# Replacements in an antibody Fv modeled against RuvC

## Starting design

The starting design is an antibody Fv modeled on the crossover junction endodeoxyribonuclease RuvC, where it sits against a helix and the neighboring strands and loop. All structures and binding outcomes here are computed, with no measurements behind them.

Target sequence: MRVLGVDPGLTRCGVGVVEGVAGRPLTMRGVGVVRTPADAELGLRLVAIEQGIEQWLDEYRPECVAVERVFSQHNVRTVMGTAQASAVAMLCAARRGIPVALHTPSEVKAAVTGSGRADKAQVGAMVTRLLRLDAPPKPADAADALALAICHIWRAPAQNRLQQAVALHASKGRTA

Starting design: VH: QITLKESGPTLVKPTQTLTLTCTFSGFSLITDPGGVSWIRQPPGKALEWLASIIGNDMENYNPSLKSRLTVTKDTSKNQVVLTMTNMDPVDTATYYCARTRRKTFIYWGQGTLVTVSS VL: DIQMTQSPSSLSTSVGDRVTITCRASQDISNWLAWYQQKPGKAPKLLIYDADKLQSGVASRFSGSGSGTDFTFTISSLQPEDVATYFCQQADYPPRTFGQGTKLEIK

The predicted pose of the binder on its target:
Amino acid sequence: MRVLGVDPGLTRCGVGVVEGVAGRPLTMRGVGVVRTPADAELGLRLVAIEQGIEQWLDEYRPECVAVERVFSQHNVRTVMGTAQASAVAMLCAARRGIPVALHTPSEVKAAVTGSGRADKAQVGAMVTRLLRLDAPPKPADAADALALAICHIWRAPAQNRLQQAVALHASKGRTA
Amino acid sequence: QITLKESGPTLVKPTQTLTLTCTFSGFSLITDPGGVSWIRQPPGKALEWLASIIGNDMENYNPSLKSRLTVTKDTSKNQVVLTMTNMDPVDTATYYCARTRRKTFIYWGQGTLVTVSS
Amino acid sequence: DIQMTQSPSSLSTSVGDRVTITCRASQDISNWLAWYQQKPGKAPKLLIYDADKLQSGVASRFSGSGSGTDFTFTISSLQPEDVATYFCQQADYPPRTFGQGTKLEIK
């Protein structure tokens, strides 16, 4: 399973591609950051994010895009920009028919480190070890994007079985 | 309508730095998907991918040569520049630039033969 | 690195014959495989991408098939202008790697 993780942000949007299956070694296919000019108009910044995400989707052709679920934060300005960048990433995936999965920060931390309260250094260290990297990914936004992709690869089998069971139950109840 | 052309020196001495320029037309590194790659072919041997520049934020290098390679762009001139340090006679090859998308090399320049000898 | 092994290394056949060249990847690359033609003294030309898709402007006698690790390139009826070396290339995993090539000649 090849997953593009997106850690959305208006100025820097972390991106990472991980491939593998749960229970087997994972491989990093790519990691980076989509950047926008801080002095550009908001609409043009969103176009830059769209163009960057489209390049990553075109290059890696992932089977799923994992995006960090936006929750309330202390800084209202940061939350709005993050939500706008997240919406662009989801739109890019949706136009291509690529499934989008949303994961919370605590869900990602729990999956990667075993603790939903892990700090960034602990997440970065685990990502480095799990992907067998020579050094932690830079900047931290890139590491978070890889963690999202890992989280999805490990959690998708359970989520898929639940969704299939719900769909099967619903279809049996509708047979007349 | 897409064209690419390699330019630069054809003879380089061992230990010198090679600088090659790819001048292209018919697409934009800013707005079009994909980018430009550098590939070389030693005489009578297989093609070897060197580096790619994709969009604004993706520069990829062949790991075996990464310490010797730099790729840069000048979007105002429609140019991509390859720099390769510490040249050796084994680096004698025809150097190509190519319009690249999804890691596939769609349109190629005519190539330039670079000979490395004392 | 993913090794790409082509077979045969050279081939001599007659105009009008069906030509088949194979390419094996050392790992599963799904359908991320391309085929190139290189005539003597010329740059390579992309013929096939995504294992089985014909590049625009390429003659319909060229085709490709396969997925995973085993891929086939076919010329349905060899023409005199098809004398060239043919390469496969994997586009899935970096570094992007090429086969050693198959030199095609006419008897």

Residues are numbered sequentially along each chain. Heavy-chain Asp32 and Gly34 hydrogen-bond through their backbones to target Gln55, while Ile54 and Met58 of the same chain together cover target Trp56, Glu59 and Tyr60. Heavy-chain Arg101 and Arg102 form salt bridges with target Asp58. Light-chain Trp32 and Asp50 meet target Arg61, and light-chain Asp92 pairs with target Arg2 and Arg29.

## Heavy-chain p.Pro33Asp

The modeled complex suggests that p.Pro33Asp greatly loosens binding relative to the starting design. The CDR-H1 proline only grazes target Gln55 and Asp58, and the mutant cannot be placed reliably. A carboxylate near target Asp58 may be repelled, or the loop may need proline's rigidity.

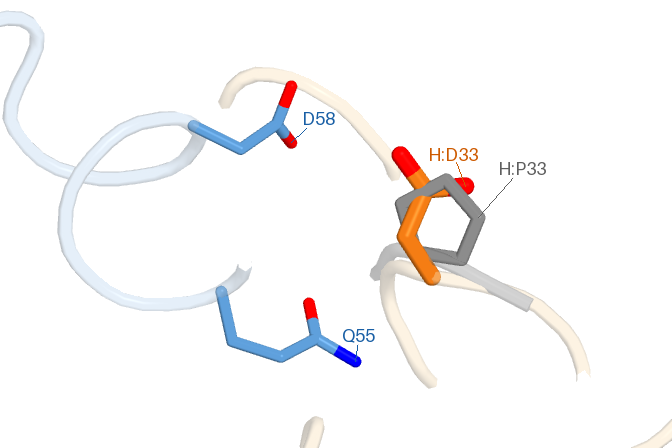
Heavy-chain p.Pro33Asp is overlaid on the earlier pose, with the old side chain gray, the new one orange, and target Gln55 and Asp58 blue. The close-ups each come from a single predicted structure, whose polar contacts are dashed; the text goes by what most predictions agree on, which may be fewer bonds.

## Light-chain p.Trp32Tyr

When p.Trp32Tyr is introduced, the predicted complex is weaker. The CDR-L1 tryptophan rests against target Tyr60 and Arg61, whereas the mutant's pose is uncertain. Tyrosine's smaller ring probably covers this surface less well.

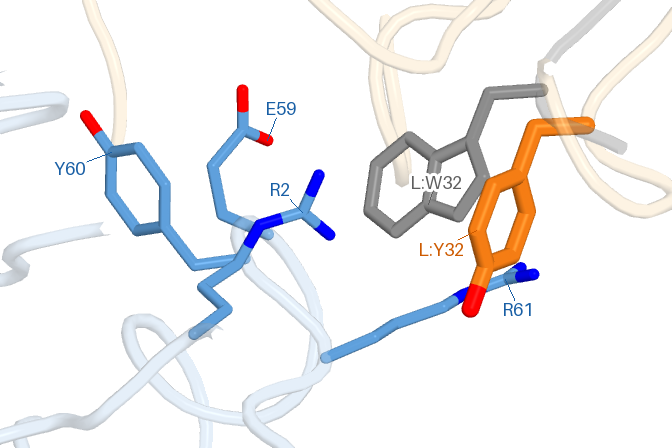
Light-chain p.Trp32Tyr is shown with target Arg2, Glu59, Tyr60 and Arg61.

## Light-chain p.Trp32Glu

Our model suggests that p.Trp32Glu severely hinders recognition of the target. Glutamate could in principle pair with target Arg61, but no dependable pose emerges. Together with the milder loss for tyrosine, this suggests a need for a broad aromatic face.

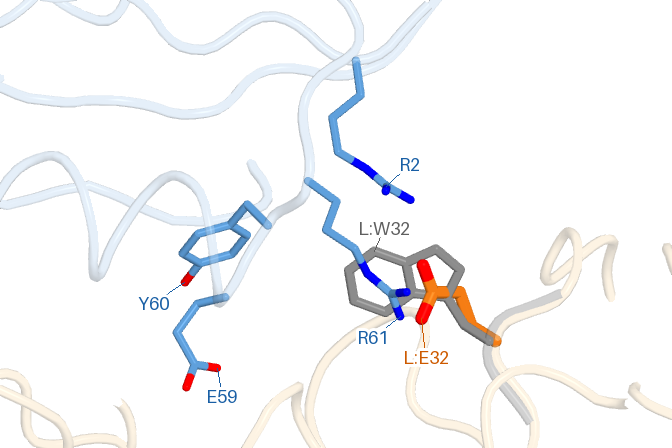
Light-chain p.Trp32Glu is overlaid on the earlier pose beside target Arg2, Glu59, Tyr60 and Arg61.

## Heavy-chain p.Met58Asn

The p.Met58Asn mutant is predicted to bind much more weakly than the starting design, still the best so far. The CDR-H2 methionine lies against target Trp56, Glu59 and Tyr60. The mutant's placement is unresolved, but short, polar asparagine plausibly fails to cover this largely aromatic patch.

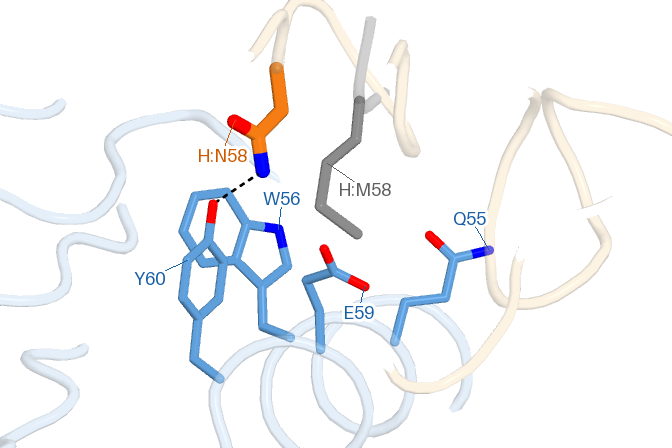
Heavy-chain p.Met58Asn is shown with target Gln55, Trp56, Glu59 and Tyr60.

## Light-chain p.Pro94Asp

The modeled complex suggests that p.Pro94Asp greatly tightens binding, and the replacement is carried forward. The CDR-L3 proline brushes target Arg29, while the aspartate makes no lasting target contact. Heavy-chain Lys103 also loses its hydrogen bond to the backbone of target Glu59. These contacts do not explain the gain.

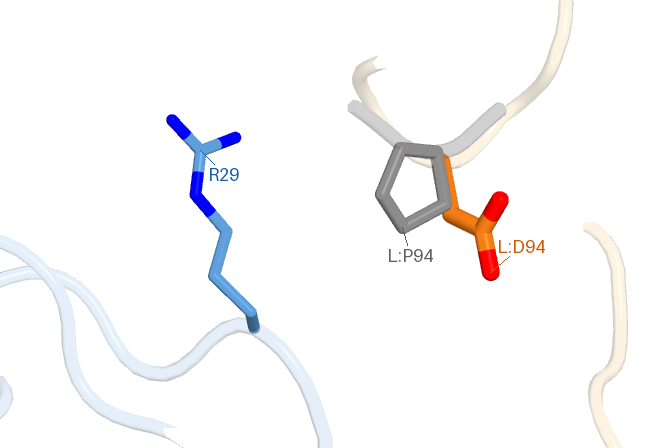
Light-chain p.Pro94Asp is shown with target Arg29.

## Heavy-chain p.Lys103Asp

When p.Lys103Asp is introduced into the best design so far, the computed complex is far weaker. The CDR-H3 lysine leans on target Tyr60, and the mutant has no reliable pose. Reversing the charge near target Glu59 probably creates repulsion.

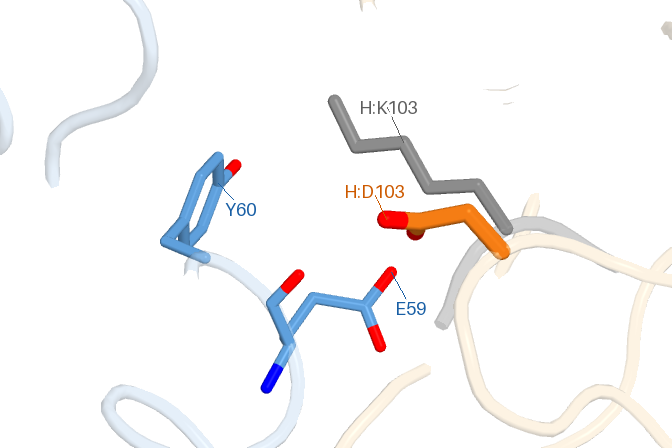
Heavy-chain p.Lys103Asp is overlaid on the earlier pose beside target Glu59 and Tyr60.

## Light-chain p.Ser30Lys

Our model suggests that p.Ser30Lys enhances recognition, and it is retained. The CDR-L1 serine has no persistent target contact, whereas the longer lysine reaches target Glu19 to form a salt bridge, which may outweigh its proximity to the positive target Arg2.

Backbone hydrogen bonds appear from heavy-chain Arg102 and light-chain Ala91 to target Arg61, and from light-chain Asp92 to target Arg2. Heavy-chain Arg102 no longer presses against the like-charged target Arg61, and loses a hydrogen bond to the backbone of target Asp58.

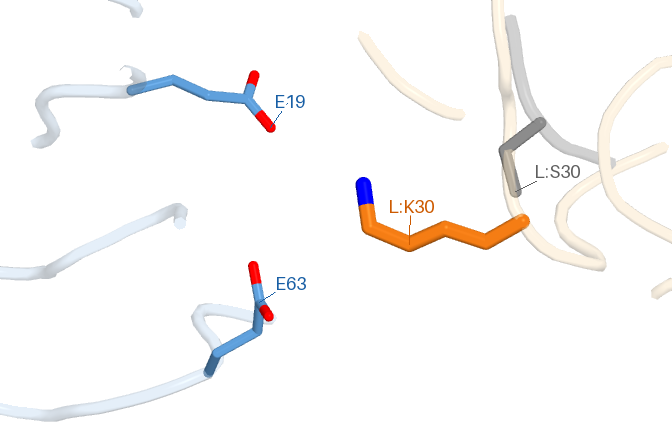
Light-chain p.Ser30Lys is shown with target Glu19 and Glu63.

## Heavy-chain p.Gly34Glu

The p.Gly34Glu mutant is expected to bind about as strongly as the best design so far and is not kept. Glycine's backbone hydrogen bond to target Gln55 disappears, and glutamate finds no steady partner. Heavy-chain Met58 leaves target Tyr60, while target Arg61 loses its salt bridge with light-chain Asp50 but gains contact with heavy-chain Arg102. The lost contacts appear dispensable or compensated.

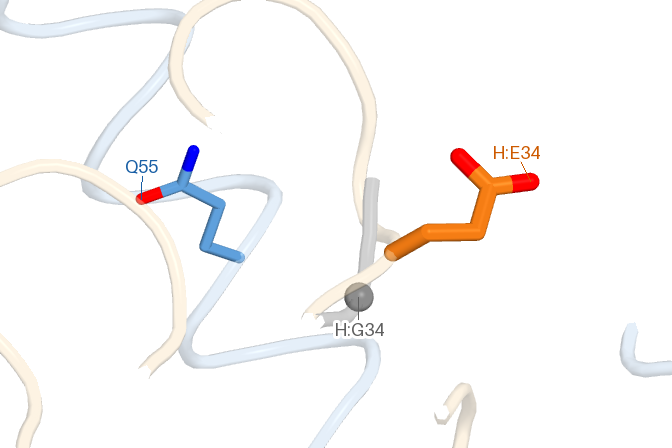
Heavy-chain p.Gly34Glu is shown with target Gln55.

## Heavy-chain p.Asp32Glu

The modeled complex suggests that p.Asp32Glu leaves binding essentially unchanged, so aspartate stays. Both residues hydrogen-bond to target Gln55 through the backbone, which probably makes the added length unimportant. Heavy-chain Arg102 again gains contact with target Arg61.

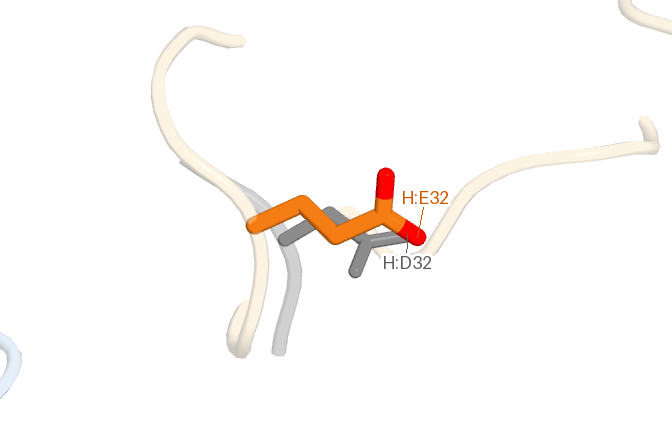
Heavy-chain p.Asp32Glu is shown with no target residue near enough to draw.

## Light-chain p.Asp50Tyr

When p.Asp50Tyr is introduced, the predicted complex is about as tight, and the replacement is not adopted. The CDR-L2 aspartate forms a salt bridge with target Arg61, whereas tyrosine makes no stable contact. The backbone hydrogen bond from heavy-chain Arg102 to that arginine also goes. As with heavy-chain p.Gly34Glu, the salt bridge seems to contribute little.

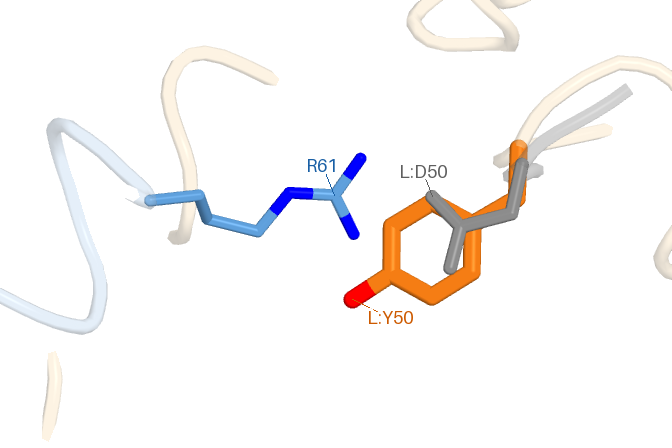
Light-chain p.Asp50Tyr is shown with target Arg61.

## Heavy-chain p.Arg102Val

Our model suggests that p.Arg102Val strongly hinders recognition. Valine preserves the packing against target Asp58 and the backbone hydrogen bond to target Arg61, and adds packing there, but cannot form arginine's salt bridge with Asp58. That charge pair is probably important, although other losses may contribute. Heavy-chain Arg101 stops packing against target Asp58, and backbone hydrogen bonds vanish from heavy-chain Asp32 to target Gln55 and from light-chain Asp92 to target Arg2.

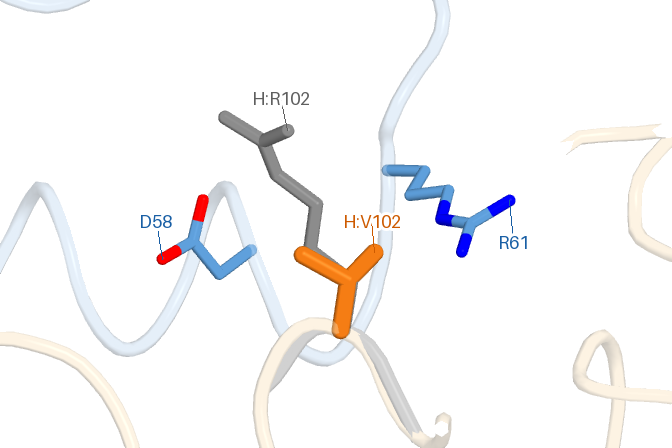
Heavy-chain p.Arg102Val is shown with target Asp58 and Arg61, the earlier binder overlaid on the new pose.

## Heavy-chain p.Met58His

The p.Met58His mutant is predicted to bind more strongly than the best design so far and takes its place. Methionine at this stage contacts target Gln55, Trp56, Glu59 and Tyr60. Histidine keeps the aromatic contacts and hydrogen-bonds to Tyr60, so its ring may combine polarity with the packing surface that asparagine lacks. Heavy-chain Thr31 and Pro33 also settle against target Gln51 and Asp58, respectively, and heavy-chain Asn60 gains a hydrogen bond to target Glu59.

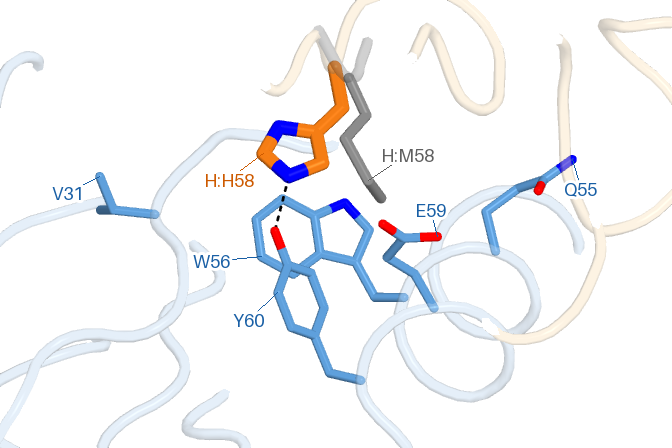
Heavy-chain p.Met58His is shown with target Val31, Gln55, Trp56, Glu59 and Tyr60.

## Heavy-chain p.Gly55Leu

The modeled complex suggests that p.Gly55Leu greatly loosens binding. The CDR-H2 glycine skims target Gln55, and leucine makes fuller contact. However, heavy-chain Thr31 and Pro33 lose their new packing, and heavy-chain Arg102 loses a backbone hydrogen bond to target Asp58. The added bulk may keep neighboring loops from seating.

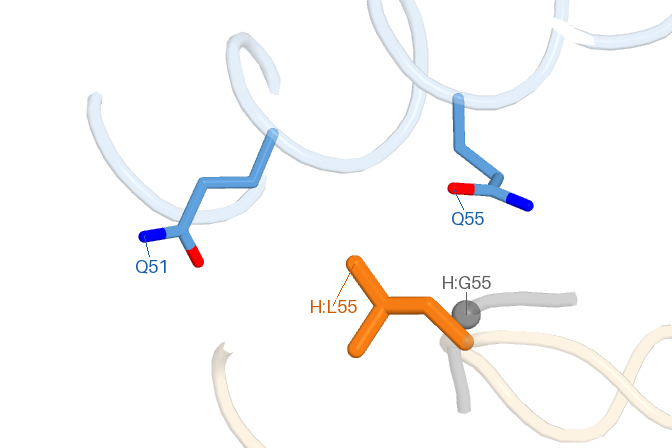
Heavy-chain p.Gly55Leu is shown with target Gln51 and Gln55.

## Heavy-chain p.Ile54Arg

When p.Ile54Arg is introduced, the computed complex is far weaker. Isoleucine rests on target Glu59, while arginine forms a salt bridge with it and lies against target Gln55. Heavy-chain His58 loses its packing and hydrogen bond with target Tyr60, and heavy-chain Thr31 leaves target Gln51. The new charge pair apparently cannot repay the disturbed fit.

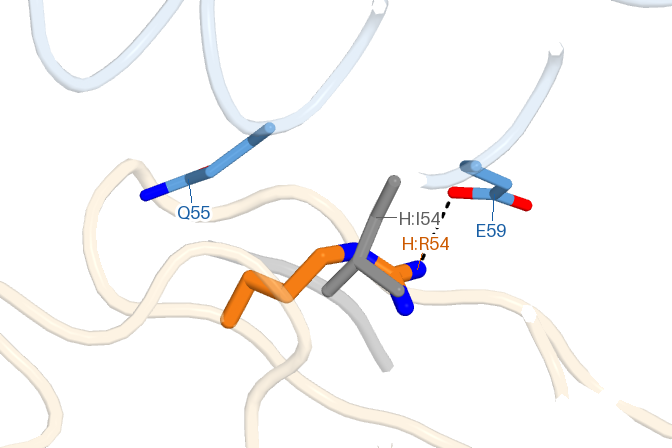
Heavy-chain p.Ile54Arg is shown with target Gln55 and Glu59.

## Heavy-chain p.Lys103Tyr

Our model suggests that p.Lys103Tyr severely hinders recognition. In the best design so far, lysine lies along target Glu59 and forms a salt bridge with it. Tyrosine instead meets target Arg29 in a different binding pose. Like the aspartate result, this points to a need for positive charge here.

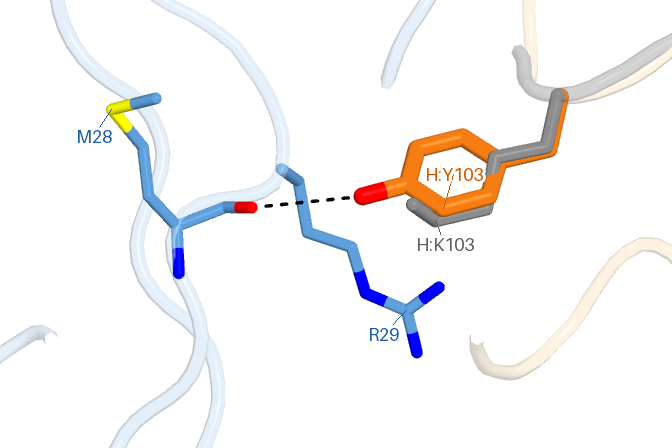
Heavy-chain p.Lys103Tyr is shown with target Met28 and Arg29, the earlier binder overlaid on the new pose.

## Heavy-chain p.Asn60Thr

The p.Asn60Thr mutant is expected to bind about as strongly as the best design so far, and asparagine stays. Its hydrogen bonds to target Glu59 and Tyr60 give way to threonine's glancing contact with Tyr60, suggesting that they add little net stability.

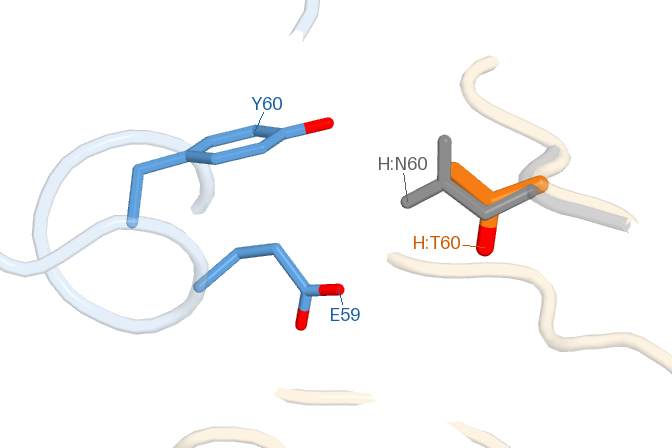
Heavy-chain p.Asn60Thr is shown with target Glu59 and Tyr60.

## Resulting design and target preferences

The best design overall combines light-chain p.Pro94Asp and p.Ser30Lys with heavy-chain p.Met58His. Its interface is confidently modeled, and its predicted binding is far stronger than that of the starting design.

Final design: VH: QITLKESGPTLVKPTQTLTLTCTFSGFSLITDPGGVSWIRQPPGKALEWLASIIGNDHENYNPSLKSRLTVTKDTSKNQVVLTMTNMDPVDTATYYCARTRRKTFIYWGQGTLVTVSS VL: DIQMTQSPSSLSTSVGDRVTITCRASQDIKNWLAWYQQKPGKAPKLLIYDADKLQSGVASRFSGSGSGTDFTFTISSLQPEDVATYFCQQADYDPRTFGQGTKLEIK

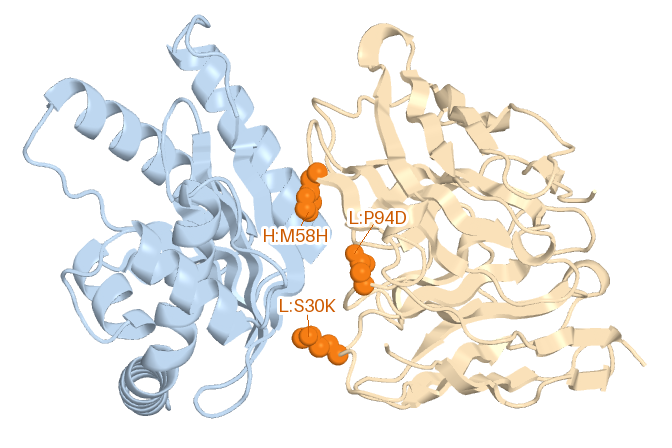
The whole complex shows the target in pale blue, the binder in pale orange, and side chains that differ from the start as orange spheres.

The predictions favor positive CDR-H3 side chains facing target Asp58 and Glu59, particularly heavy-chain Arg102 and Lys103. They also favor a large aromatic at light-chain position 32 against target Arg61, and a hydrogen-bonding ring at heavy-chain position 58 against target Trp56 and Tyr60. In the light chain, lysine is preferred at position 30 near target Glu19, and aspartate over proline at 94, for unclear reasons and despite nearby target Glu59.

Heavy-chain positions 32, 34 and 60 and light-chain position 50 tolerate the replacements tried. The predictions argue against acidic residues at heavy-chain positions 33 and 103, loss of the positive charge at 102 or 103, a short polar residue at 58, bulk at 55 and arginine at 54, as well as smaller substitutes for light-chain Trp32.